Designing a small binder for an N-acetyltransferase

The site on this N-acetyltransferase from Roseitalea porphyridii posed a problem of mixed chemistry. Its strands and loops placed greasy side chains, which favor burial, beside charged and polar groups, which need water or a hydrogen-bonding partner. An 81-residue helical binder had to accommodate both. All structures and binding outcomes described here were computed, and none was measured experimentally.

Target sequence, possibly a single domain: MVDVASLPIAREEYDGKGRYLIAAPGGATAEMSYSRVNDGLIIIDHTEVPDAFRGTGTGRRLLDQLIADARAANTRIVPLCPFAKAQFDRHPEWVDLLETRVRVKPKPER

Starting binder: QRHLNPFEQRMLRFLRRAIRVLFRMMGFPDIQIESDASLPLDDAVKLMGSAVKNAPDTPESRRIKREFERYQAEAARRAAQ

Modelled complex:
Amino acid sequence: MVDVASLPIAREEYDGKGRYLIAAPGGATAEMSYSRVNDGLIIIDHTEVPDAFRGTGTGRRLLDQLIADARAANTRIVPLCPFAKAQFDRHPEWVDLLETRVRVKPKPER
Amino acid sequence: QRHLNPFEQRMLRFLRRAIRVLFRMMGFPDIQIESDASLPLDDAVKLMGSAVKNAPDTPESRRIKREFERYQAEAARRAAQ
Repeated sequence: MVDVASLPIAREEYDGKGRYLIAAPGGATAEMSYSRVNDGLIIIDHTEVPDAFRGTGTGRRLLDQLIADARAANTRIVPLCPFAKAQFDRHPEWVDLLETRVRVKPKPER
Repeated sequence: QRHLNPFEQRMLRFLRRAIRVLFRMMGFPDIQIESDASLPLDDAVKLMGSAVKNAPDTPESRRIKREFERYQAEAARRAAQ
């Protein structure tokens, strides 16, 4: 039996679409997918955590990695998918990552 | 950013309003497309695509989705000419 908490998180992005994923040996894949609007803005579109990962905190692991990457890249987030929105609602310390205005150019300091 | 033809200008005006409406439905009342910041049409289409996928299913969101689909179909017709 594979400890799913130890499985690595991979990230891929192509043509403005990306995802964070964990693949289990049996073929099940947990993912958090996003759309990249521009260099400073992503939208979390969908989270899929199959039954194989149930009860393991995997959705939160995917989000935590996305958040860490966003902070490192000075990227803002619009958490549209229900899981992500619920997590942001429960974590006021992440408010600095939220995008409240959509801009094409670098946004002013808030 | 390139010049937008009259069709693209109409589409962008629709997208700016529609995105704000849909994001408000999803609990993001402060999301807006600022008039002072140039938003490329391609970025607005990406935002709209995400919004339509995630908005609650209401008569208003269905009307907006249908109108977006009409704009996308017209854009495809013009690109094929």

Each trial applied one edit to the current lead, the best design up to that point.

Trial 1. Changing K to E at position 46, in the binder's third helix, was predicted to weaken binding. K46 had rested against target V37, whereas the variant could not be placed with confidence. Glutamate reverses the charge and offers a shorter hydrocarbon stem, and either difference may have mattered.

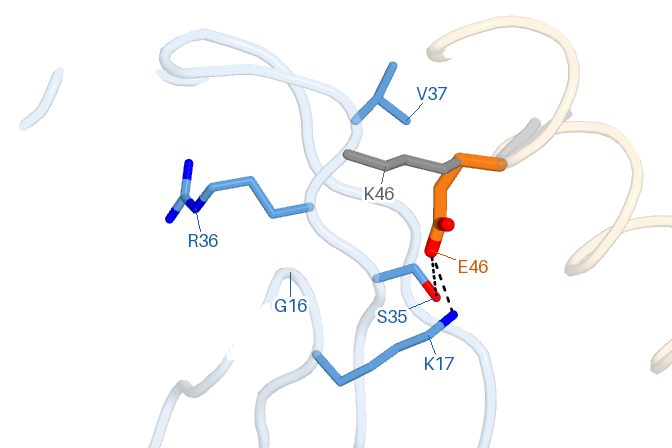
K to E at binder position 46 near target R36 and V37, with the old side chain gray, the new one orange and target residues blue. The close-ups each come from a single predicted structure, whose polar contacts are dashed; the text counts only contacts that most of the models share.

Trial 2. The modelled effect of P to E at position 40 was negligible. Neither residue made lasting contact with the target from this binder loop, so the added charge apparently found no partner.

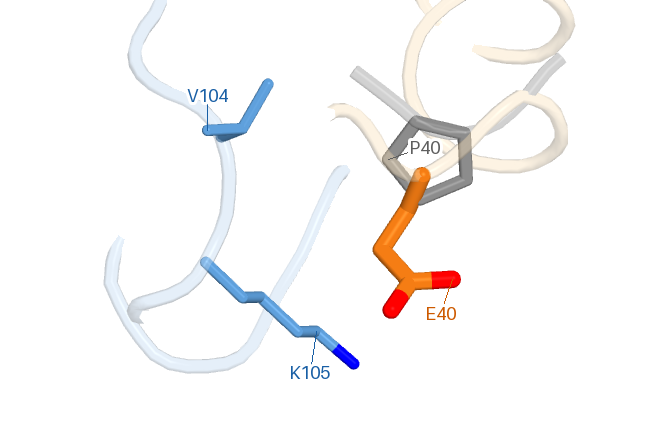
P to E at binder position 40, with target V104 and K105.

Trial 3. For L to I at position 47, the predicted effect on binding was favorable. In the third helix, leucine had packed against target I43, while isoleucine reached both I43 and V37. Branching nearer the backbone probably fitted this hydrophobic pair better. The variant became the current lead.

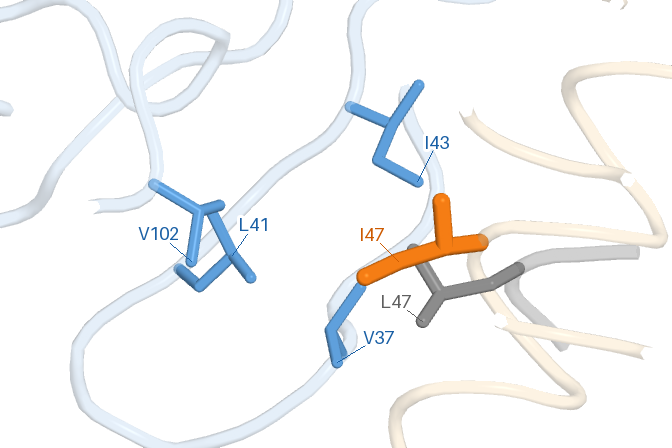
L to I at binder position 47, with target V37, L41 and I43.

Trial 4. With N to R at position 54, also in the third helix, the target was expected to be held about as tightly. Arginine kept asparagine's contact with target L80 and extended to P82, but the extra reach brought no clear benefit. N54 stayed.

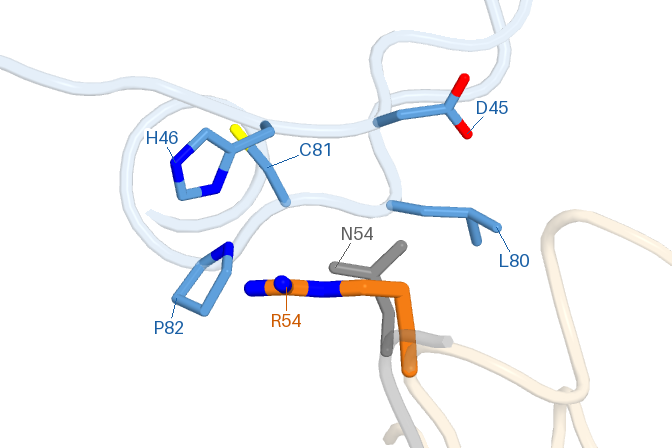
N to R at binder position 54, with target L80, C81 and P82.

Trial 5. After the edit of D to F at position 43, the computed association was weaker than in the current lead. This third-helix aspartate had touched target V37 and hydrogen-bonded to target N38. A phenyl ring cannot form that bond, a plausible cause, although the variant's position was too uncertain to confirm it.

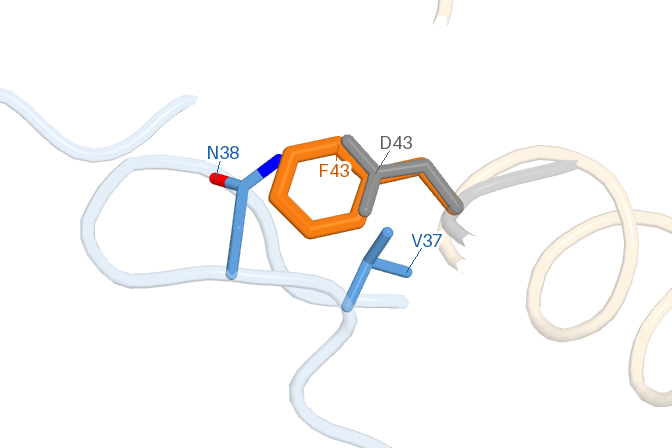
D to F at binder position 43, with target V37 and N38 and the variant overlaid on the earlier pose.

Trial 6. According to the prediction, D to K at position 43 gave poorer binding. Lysine touched target V37 and bonded to its backbone, but the bond to N38 disappeared and the binder shifted. Binder K46 lost its packing against V37, and binder S50 traded packing on target I43 for D45. Both replacements suggested that a short hydrogen-bond acceptor suited this position.

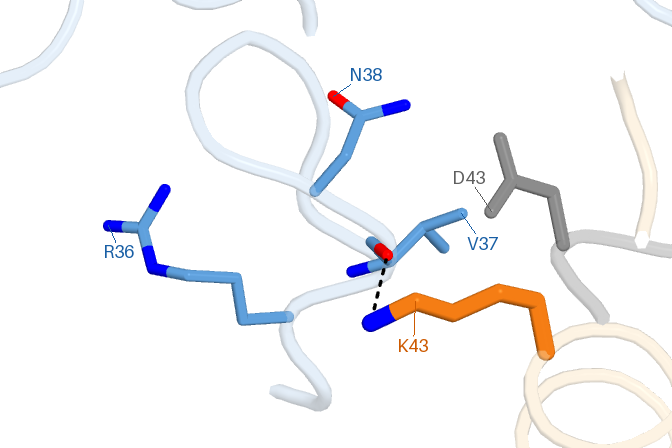
D to K at binder position 43, with target R36, V37 and N38.

Trial 7. Introducing M to W at position 26, in the first helix, lowered predicted binding. Methionine had lain against target L80, and tryptophan touched C81 and P82 as well. The broader contact did not explain the decline, though a rigid ring may have fitted less comfortably than a flexible chain.

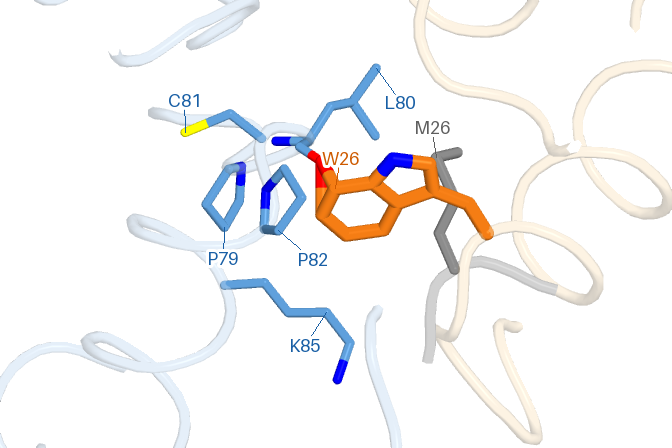
M to W at binder position 26, with target L80, C81 and P82.

Trial 8. The effect of S to N at position 50 was a large drop in modelled binding. From the third helix, serine had packed against target I43 and hydrogen-bonded to target D45. No reliable arrangement emerged for the variant. The larger amide was perhaps unable to make that bond in the same space.

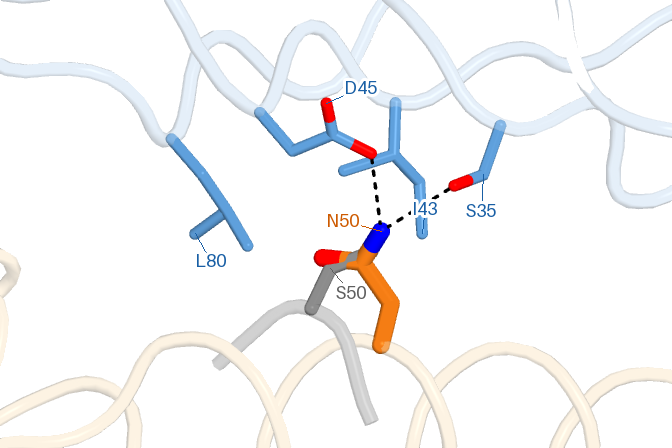
S to N at binder position 50, with target S35, I43, D45 and L80.

Trial 9. For S to T at position 50, the computed effect was unfavorable. Threonine packed against target I43 and L80 but, despite its hydroxyl, lost the bond to D45. Binder I33 also lost contact with target V102. Together with the asparagine result, this implied little room for anything larger than serine.

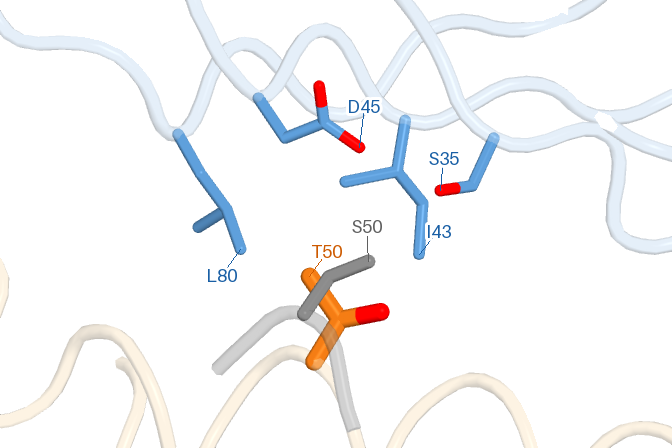
S to T at binder position 50, with target I43, D45 and L80.

Trial 10. With I to V at position 31, in the second helix, the predicted grip on the target was about the same. Both residues packed against target V102, so isoleucine's extra carbon seemed dispensable. The current lead kept I31.

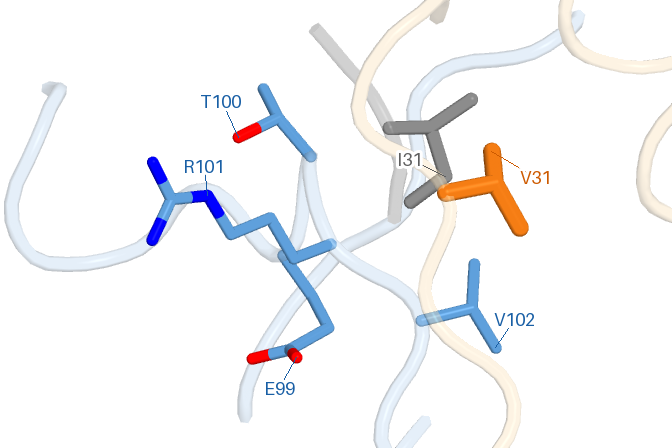
I to V at binder position 31, with target T100, R101 and V102.

Trial 11. In the variant with K to H at position 46, modelled binding was much weaker. In the current lead, lysine both packed against target V37 and hydrogen-bonded to its backbone; histidine left the complex without a dependable pose. Like glutamate, it lacks the long stem and terminal amine that probably let lysine do both jobs.

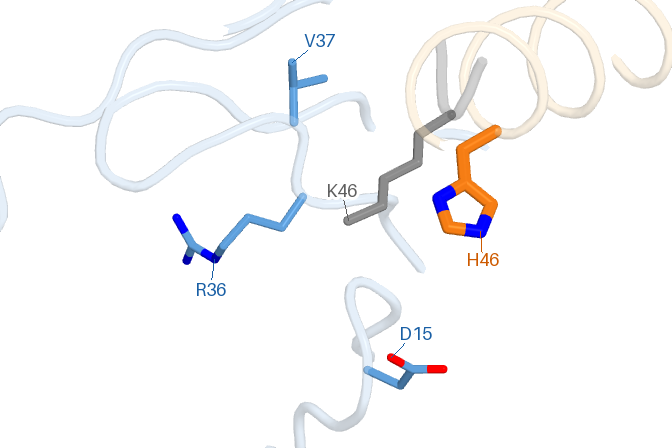
K to H at binder position 46, with target D15, R36 and V37.

Trial 12. By the prediction, S to A at position 35 improved binding. Neither residue touched the target consistently, so contacts offered no explanation. Alanine favors helices more than serine does and may have steadied the binder's second helix. This variant became the current lead.

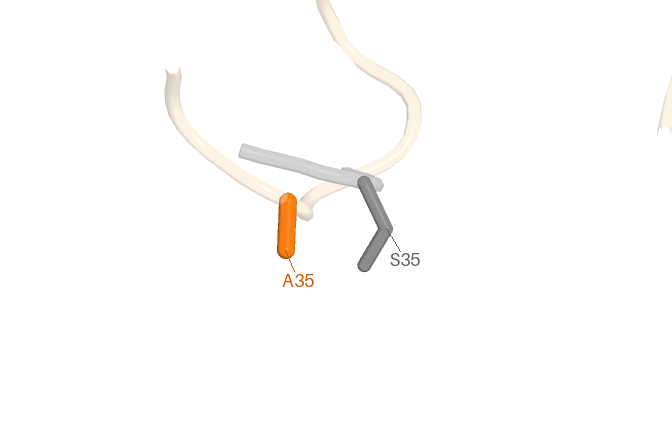
S to A at binder position 35, with no target residue near enough to show.

Trial 13. Introducing D to Y at position 36 strengthened predicted binding greatly. Aspartate had made no persistent contact from the second helix, whereas tyrosine packed against target V78. The binder shifted, bringing its Q32 against target L98 and its A35 against target E99 and T100. An aromatic ring probably suited the nonpolar valine and helped seat the helix along the neighboring loop. The edit was carried forward.

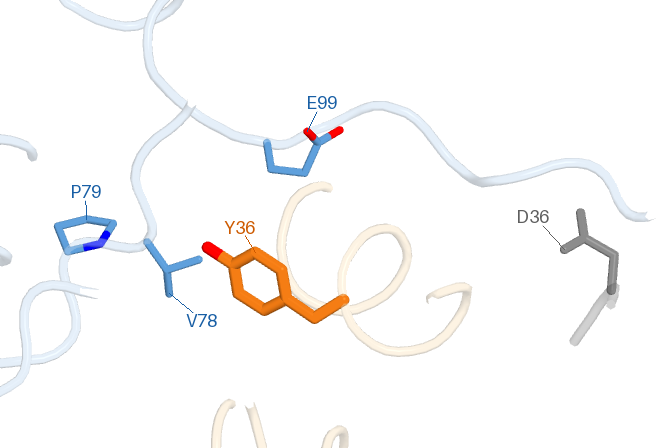
D to Y at binder position 36, with target V78, P79 and E99 and the old binder overlaid on the new pose.

Trial 14. The computed effect of L to F at position 39 was roughly neutral. This binder loop residue already packed against target L41 and R103. Phenylalanine added E99, but a ring beside a carboxylate presumably offered little, and L39 remained.

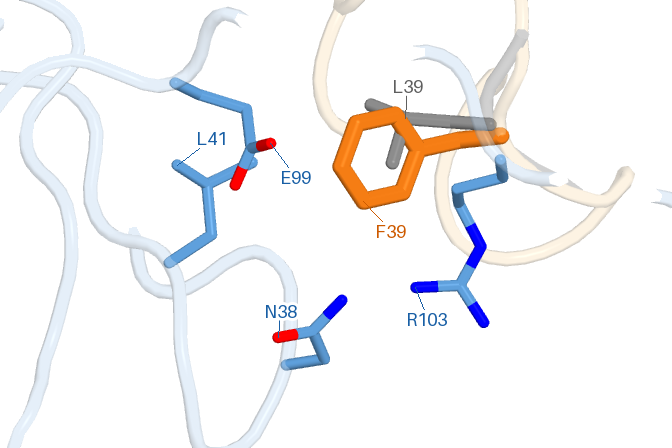
L to F at binder position 39, with target L41, E99 and R103.

Trial 15. For A to F at position 35, the predicted effect was adverse. Alanine now sat against target E99 and T100, while phenylalanine only grazed E99. Binder S38 also lost its packing with target V102 and R103 and its hydrogen bond to the R103 backbone. The ring was probably too bulky for the helix to lie close.

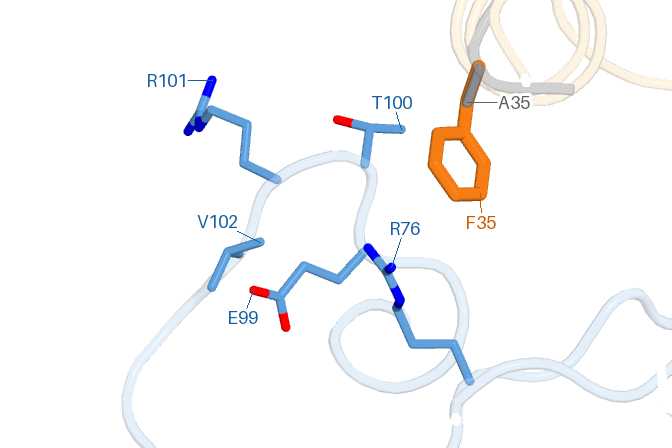
A to F at binder position 35, with target E99, T100 and V102.

Trial 16. With L to V at position 12, in the first helix, the target was expected to be held about equally well. Neither residue maintained contact with it. Binder N54 lost a hydrogen bond to the backbone of target D45, without evident cost, and L12 was kept.

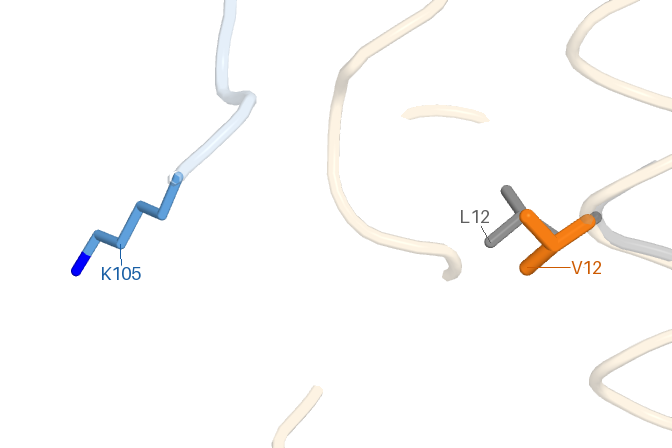
L to V at binder position 12, with target K105.

The best design combined L to I at position 47, S to A at position 35 and D to Y at position 36. Its predicted binding was far better than that of the starting binder, and its interface was modelled with confidence.

Final binder: QRHLNPFEQRMLRFLRRAIRVLFRMMGFPDIQIEAYASLPLDDAVKIMGSAVKNAPDTPESRRIKREFERYQAEAARRAAQ

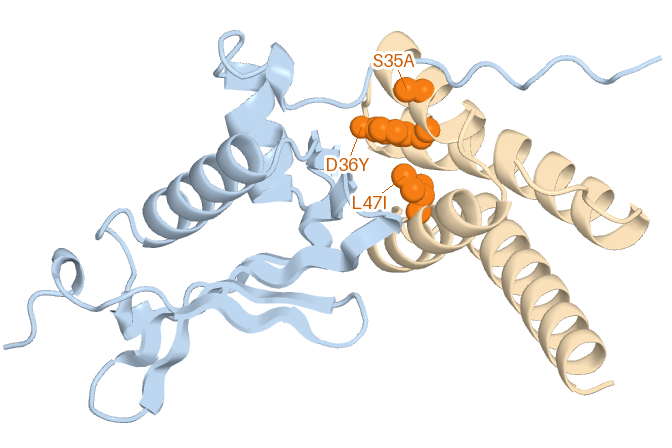
The final complex, with the target pale blue, the binder pale orange and side chains that differ from the start as orange spheres.

For this target, the predictions favored well-fitted hydrophobic contacts alongside specific polar ones. In the binder's third helix, that meant a branched I47 against target V37 and I43, a short acceptor at D43 for target N38, a long donor at K46 for the target V37 backbone, and a small hydroxyl at S50 for target D45. In the second helix, they favored an aromatic Y36 on target V78 and a compact A35 against target E99 and T100, with binder S38 bonded to the target R103 backbone. Binder F23, M26 and F28 covered target L80, although the two phenylalanines were never varied.

The predictions discouraged replacing the polar residues at binder positions 43, 46 and 50, or placing large rings at 26 and 35. Extra contacts alone, as at binder positions 39 and 54, were not enough to improve modelled binding.